Biochemist: The target is a DUF2188 domain-containing protein from Roseovarius, possibly just one domain of it: MSQKSVHVVPRGGKWAVRSSGAAKASKIVNTQDEAREIAREQAKRSGVELYVHGRNGRIRERNSYGKDPYPPKG

The starting binder is a nanobody: DVQLVESGGGVVQPGGSLRLSCVASGYDFDFMPSGWYRQAPGKEREKVAHIDIAENTDYADSAKGRFTISRDESKNTVYLQMNSLRPEDTAAYYCRADSEITGKPYWGQGTLVTVSS

This is the structural model for those sequences.
């Protein structure tokens, strides 16, 4: 089962917003905070997981807007 | 399920070049540290090259200066460009990816490289 997600990843001295499993949206911004806000909006719109990575590539934040094993919204 | 499929192996003369490809399905290399390993007959599997999510690369001493790992996000593919091949590079080459999200490593089936002399 493929995992759908939006990630904030380091890219040189900047940050990229990347979507999993589909044609890649590539938005590069100067700060992690800017990337996080863009990624959060995309994740909310798509109902998927948001992962924010640190400079070393390790996941620092994980937020779910996606598949909830509980009842779906009406 | 993450699946990794290698290709690009073959027979080449010493001094030649090959480019190996590893295509992932089920998840993206952009979010998985990944790399290439090799195993010659009768030997233990050994790391050849690694690339992390931030695109930092690392190489075994035997590969430095001759091999280059890279990632193409548009094709969900990791490459190993192998130049100046030597008979001792003869091995099965395996792609590996690690996912913090699933908590386990993934391996390809391998592609055979033979450097004949």
């Amino acid at each position: 089962m493929s995992q759908k997600s939006v990630h904030v990843v380091p890219r040189g001295g900047k940050w990229a917003v990347r979507s999993s499993g589909a044609a890649k949206a590539s938005k590069i911004v100067n700060t992690q905070d800017e990337a996080r806000e863009i990624a959060r909006e995309q994740a909310k719109r798509s109902g998927v997981e948001l992962y924010v990575h640190g400079r070393n590539g390790r996941i620092r934040e994980r937020n779910s807007y996606g598949k909830d094993p509980y009842p779906p919204k009406g | 399920d993450v699946q990794l499929v290698e290709s690009g192996g073959g027979v080449v003369q010493p001094g030649g070049s090959l480019r190996l490809s590893c295509v992932a399905s089920g998840y993206d290399f952009d979010f998985m540290p990944s790399g290439w390993y090799r195993q010659a007959p009768g030997k233990e599997r050994e790391k050849v090259a690694h690339i992390d999510i931030a695109e930092n690369t690392d190489y075994a001493d035997s590969a430095k200066g001759r091999f280059t790992i890279s990632r193409d996000e548009s094709k969900n593919t990791v490459y190993l460009q192998m130049n100046s091949l030597r008979p001792e590079d003869t091995a099965a080459y395996y792609c590996r990816a690690d996912s913090e999200i699933t908590g386990k490593p993934y391996w390809g089936q391998g592609t055979l490289v033979t450097v004949s002399s």

Where is the site?

Structural biologist: It spans target strands carrying His7, Val9, Arg11, Arg18, Tyr51 and His53, and loops carrying Ser20, Lys24 and Arg55 through Ile59. Numbering is sequential along each chain, not by an antibody scheme. Nothing here is measured; structures and outcomes alike are computed predictions.

Biochemist: What does the binder mutation Phe31→Tyr do in CDR1?

Structural biologist: Its predicted effect is negative. It adds a hydroxyl to the ring, but neither the starting design nor this variant docks convincingly, so no contacts explain the result.

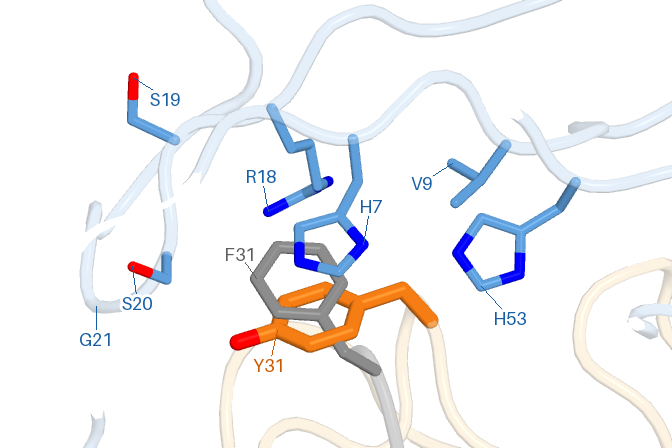
Phe31→Tyr near target His7, Val9 and Arg18, with the old side chain gray, the new one orange and target residues blue. Here and below, any dashes link polar atoms that lie close in one sampled model; a bond that most other predictions lack is treated as absent in the text.

Biochemist: And Ile53→His, in CDR2?

Structural biologist: It underperforms the start in silico. A polar ring replaces a branched hydrocarbon, again without a reliable pose to interpret.

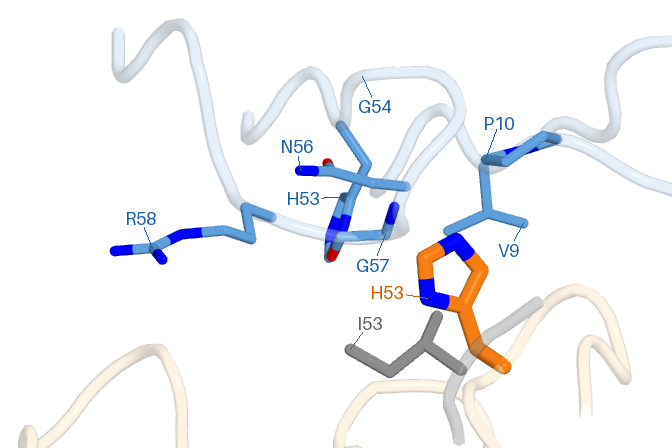
Binder Ile53→His near target Val9, His53 and Gly57.

Biochemist: What about Phe31→Asn + Ile101→His, in CDR1 and CDR3?

Structural biologist: The pair is expected to hurt. Both hydrophobic side chains become polar, but the placement stays uncertain and their effects cannot be separated.

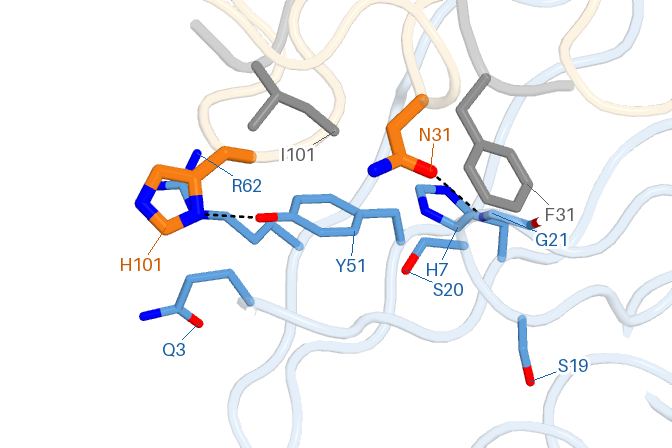
Phe31→Asn + Ile101→His with target His7, Ser20 and Tyr51.

Biochemist: How does Glu100→Leu fare in CDR3?

Structural biologist: It is predicted to be harmful. It removes a negative charge, with no trustworthy pose to show why that matters. The start remains the running best.

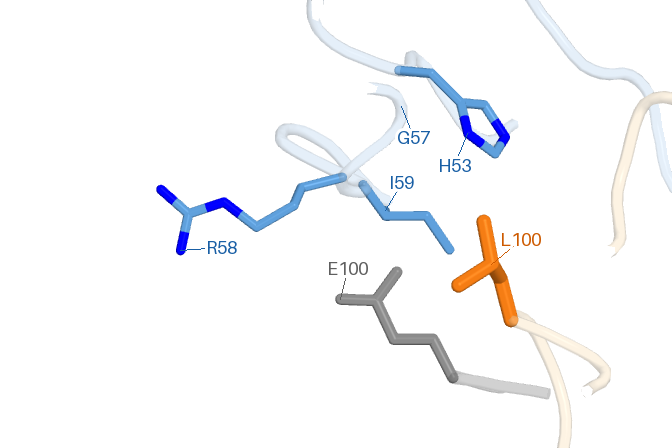
Glu100→Leu beside target Arg58 and Ile59.

Biochemist: And Asp30→Glu, in CDR1?

Structural biologist: The predicted effect is positive, and this becomes the running best. The previously unsettled binder now has a credible pose, in which Glu30 forms salt bridges with target Arg11, Arg18 and Lys24 and rests against Arg18. The charge is unchanged, so the extra methylene probably lets the carboxylate reach this basic cluster.

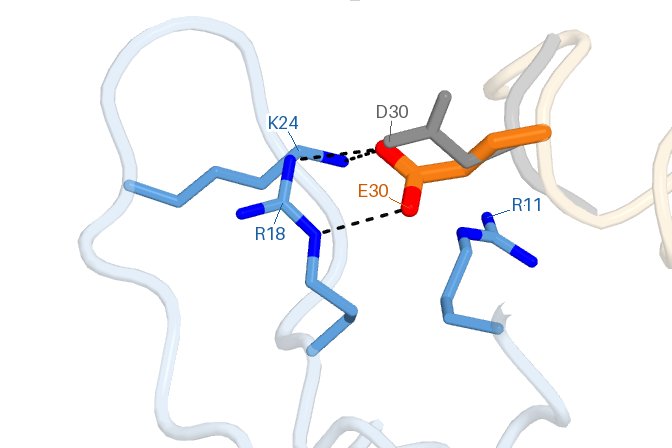
Asp30→Glu with target Arg11, Arg18 and Lys24.

Biochemist: With Glu30 in place, what does Phe31→Ser do?

Structural biologist: It is expected to hurt badly. The binder's phenyl ring lies against target His7, Val9, Arg18, Ser19 and Ser20, and with serine the pose becomes unreliable. A small polar group presumably cannot cover that surface.

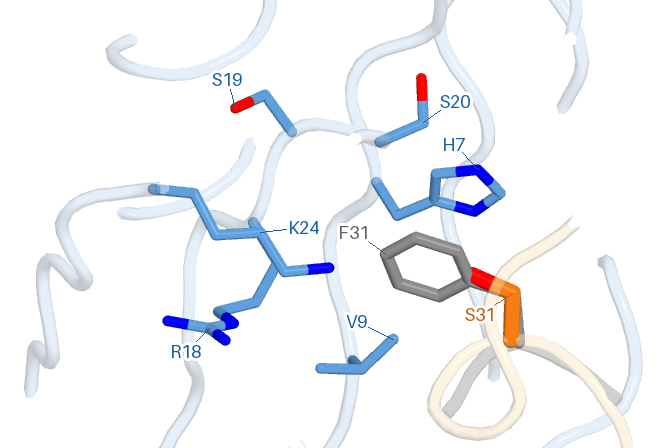
Phe31→Ser laid onto the earlier design's pose, near target His7, Val9 and Arg18.

Biochemist: What about Asp28→Glu + Glu100→His?

Structural biologist: That underperforms the running best in silico by a wide margin. In CDR1, Asp28 touches target Ser20, hydrogen-bonds to the Gly21 backbone and pairs with Lys24. Binder Glu100 lies against target Arg58 and Ile59, making a salt bridge to the former and a hydrogen bond to the latter's backbone. The variant has no dependable pose; the longer acid, the lost charge or both could be responsible.

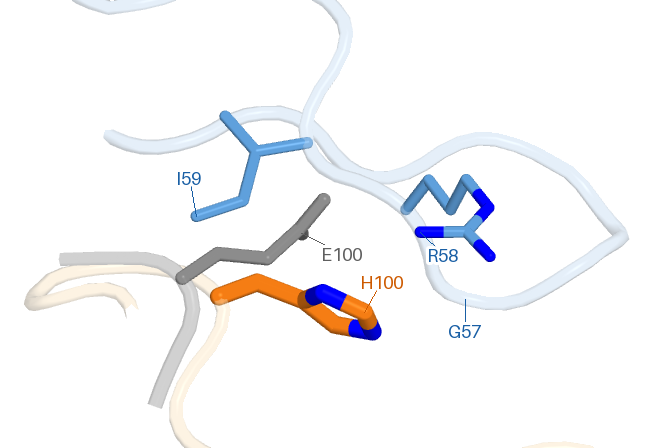
Glu100→His beside target Gly57, Arg58 and Ile59.

Biochemist: And Phe31→Met + Glu55→Gln?

Structural biologist: The predicted effect is strongly negative, and the docking becomes uncertain. A flexible chain replaces the ring covering target His7 and Val9, while CDR2's Glu55, which only grazes target Arg11, loses its charge. This trial alone cannot divide the blame.

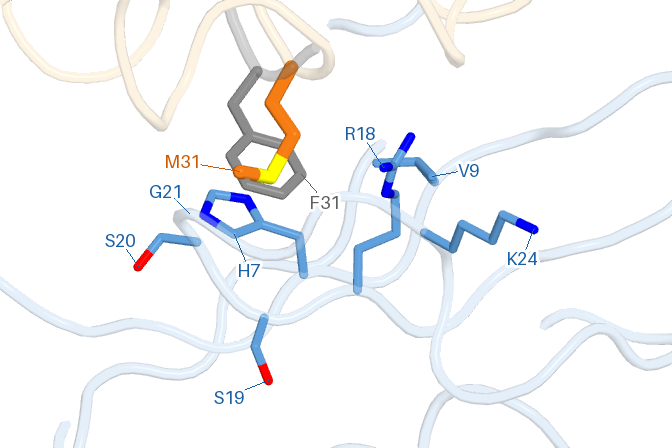
Phe31→Met among target His7, Val9, Arg18 and Ser20.

Biochemist: How does Phe31→Gly + Glu100→Gln compare?

Structural biologist: It is predicted to be very harmful, leaving no convincing pose. Glycine removes the ring's packing surface, and glutamine can hydrogen-bond but cannot form the salt bridge to target Arg58. Either loss might matter.

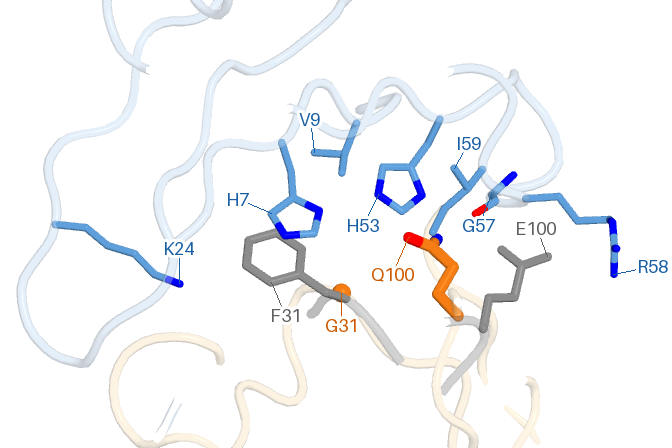
Phe31→Gly + Glu100→Gln laid onto the earlier design's pose, with target His7, Val9, Arg58 and Ile59.

Biochemist: What does Glu100→Leu do now that the binder carries Glu30?

Structural biologist: It underperforms severely in silico, and the binder no longer settles into place. Leucine could offer nonpolar contact to target Ile59, but cannot pair with Arg58 or accept the backbone hydrogen bond. Since this mutation comes alone, it suggests that those polar interactions matter.

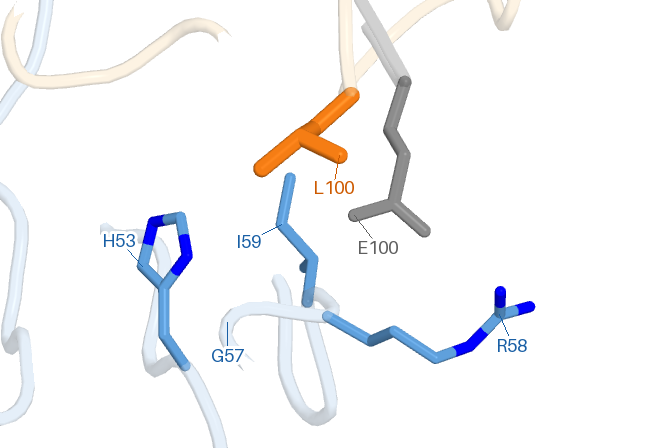
Glu100→Leu near target His53, Arg58 and Ile59.

Biochemist: And Asp52→Asn + Asp58→Glu, both in CDR2?

Structural biologist: Together they are predicted to be helpful, and both join the running best. Asp52 only brushes target Asn56, whereas Asn52 hydrogen-bonds to its backbone, plausibly because an amide can donate a hydrogen bond. Binder position 58 makes no lasting contact before or after. Elsewhere, binder Ile53 gains contact with target His53, while binder Ala54 loses its packing against target Pro10 and binder Glu73 its salt bridge to target Arg11. Neither mutation can take sole credit here.

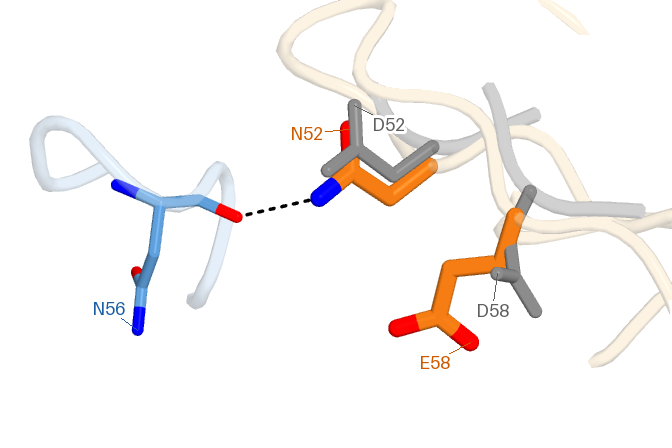
Asp52→Asn + Asp58→Glu with target Asn56.

Biochemist: What follows from Asn52→Gly?

Structural biologist: It is expected to hurt. The hydrogen bond to target Asn56 disappears, and glycine makes no stable contact in its place. Although binder Tyr27 gains a hydrogen bond to target Ser5, the result suggests that the amide at 52 is useful.

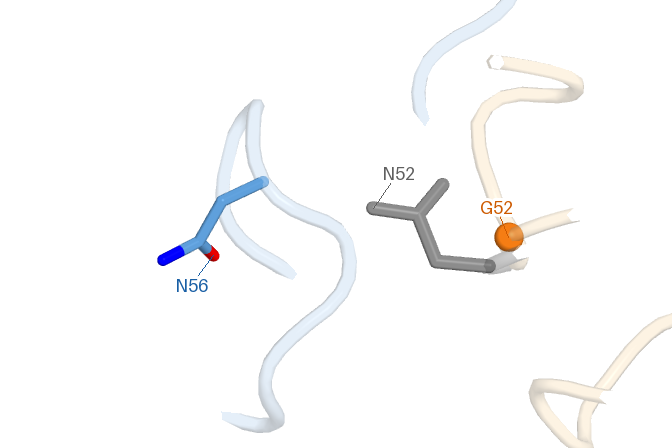
Asn52→Gly beside target Asn56.

Biochemist: What about Asp28→Ser + Ala54→Tyr?

Structural biologist: Their predicted effect is sharply negative. In the running best, Asp28 meets target Ser20 and the Gly21 backbone, and CDR2's Ala54 sits against target Asn56. The variant cannot be placed reliably. Tyrosine may crowd that loop, or serine may fail to replace the acid.

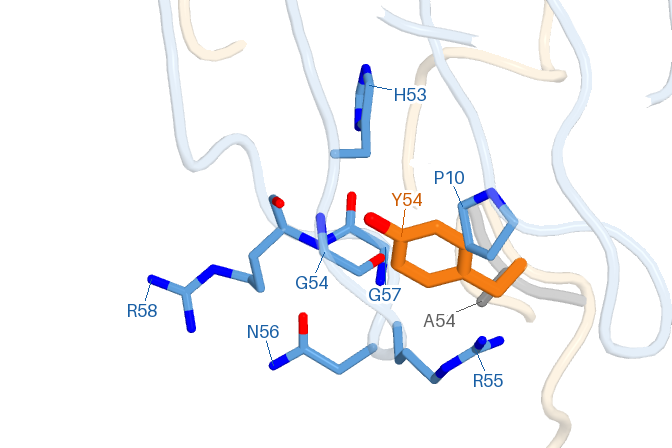
Ala54→Tyr laid onto the earlier design's pose, near target Pro10, Arg55 and Asn56.

Biochemist: And Ile53→Val?

Structural biologist: It greatly outperforms the running best in silico and replaces it. Valine keeps isoleucine's contacts with target His53 and Gly57, and its backbone still hydrogen-bonds to target Arg11, but it also nestles against target Val9. Binder Tyr27 gains a hydrogen bond to target Ser5 and packing against His7 and Ser20, while binder Glu30 stops resting against target Arg18. Being one carbon smaller, yet still branched and nonpolar, valine may let both binder loops seat better.

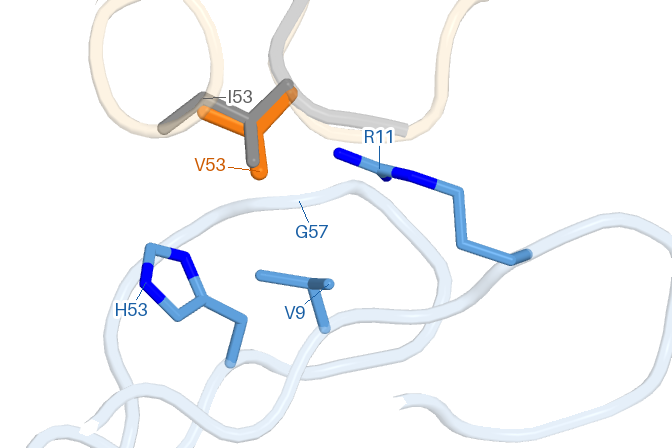
Binder Ile53→Val among target Val9, Arg11, His53 and Gly57.

Biochemist: How does Asn52→Thr + Glu100→Tyr fare?

Structural biologist: It is expected to hurt greatly, and the pose becomes doubtful. Threonine may be too short to reach the target's Asn56 backbone, and tyrosine puts a bulky neutral ring where glutamate engages target Arg58 and Ile59. Their shares are unresolved.

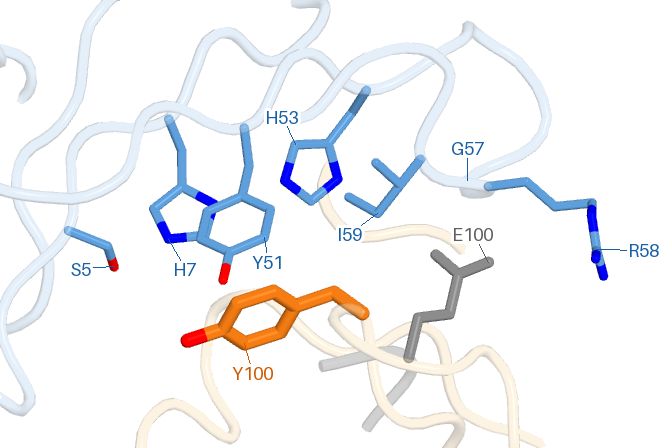
Glu100→Tyr with target Tyr51, His53, Arg58 and Ile59.

Biochemist: What does Ala54→Ser do?

Structural biologist: It underperforms in silico. Alanine lightly touches target Pro10, Arg11 and Arg55 through Gly57. Serine adds hydrogen bonds to the backbones of target Arg55 and Gly57, and binder Glu30 regains its packing against target Arg18. These gains do not explain the outcome, though stripping water from a hydroxyl may carry a cost.

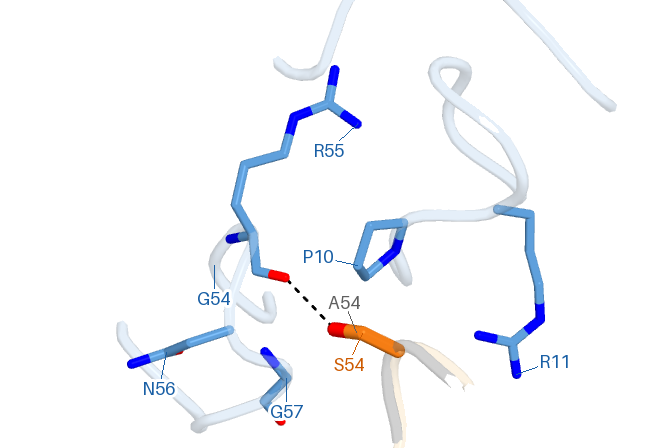
Ala54→Ser near target Pro10, Arg55 and Gly57.

Biochemist: And Phe31→Met on its own?

Structural biologist: It is predicted to be very harmful. Methionine still meets target His7, Arg18 and Ser20, but loses Val9 and Ser19. Binder Tyr27 also loses its hydrogen bonds to target Ser5 and His7 and its packing against His7. Binder Glu30 and Ala54 gain contact with target Arg18 and Asn56, respectively, apparently without compensating. A rigid, flat ring probably both fills this patch and helps position CDR1.

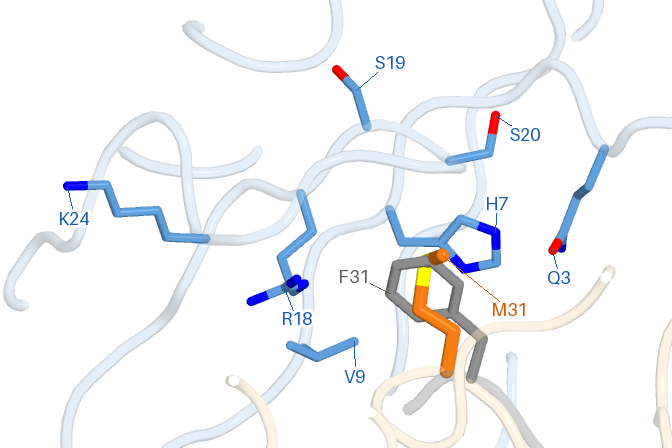
Phe31→Met with target His7, Val9, Arg18 and Ser19.

Biochemist: Which design is best overall?

Structural biologist: The one carrying Asp30→Glu + Asp52→Asn + Ile53→Val + Asp58→Glu. It far outperforms the start in silico and has a confidently predicted interface: DVQLVESGGGVVQPGGSLRLSCVASGYDFEFMPSGWYRQAPGKEREKVAHINVAENTEYADSAKGRFTISRDESKNTVYLQMNSLRPEDTAAYYCRADSEITGKPYWGQGTLVTVSS

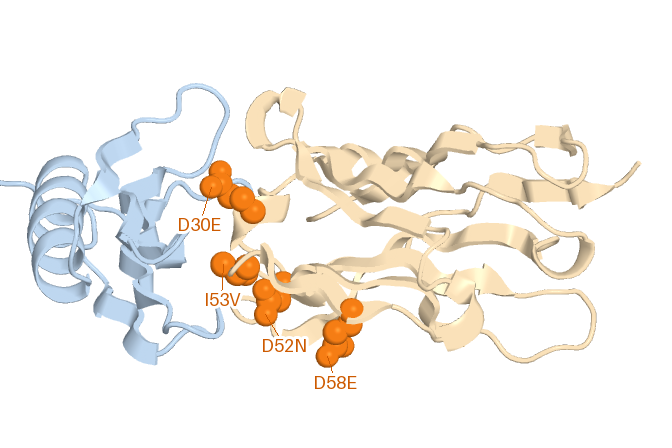
The whole final complex, with the target pale blue, the binder pale orange and side chains that differ from the start as orange spheres.

Biochemist: So what does this target want from a binder?

Structural biologist: The predictions favor acids that reach its basic residues. Binder Glu30 engages target Arg11, Arg18 and Lys24, and binder Glu100 engages target Arg58 and the Ile59 backbone. Binder Asp28 and Glu55 add salt bridges to target Lys24 and Arg11, respectively, though neither is tested alone. The charge match is imperfect, since the binder's framework Arg71 also lies near target Arg11.

They also favor closely fitted nonpolar groups: Phe31 over target His7 and Val9, and compact Val53 against target Val9, His53 and Gly57. Beside the target's Asn56 loop, they prefer an amide at binder position 52 and a small alanine at 54. Binder Tyr27, at target Ser5 and His7, and binder Ile101, at target Tyr51, complete the modelled interface.

They disfavor replacing Phe31, even with hydrophobic methionine, removing the charge at 100, dropping the side chain at 52, or putting serine at 54, where extra hydrogen bonds accompany a poorer prediction.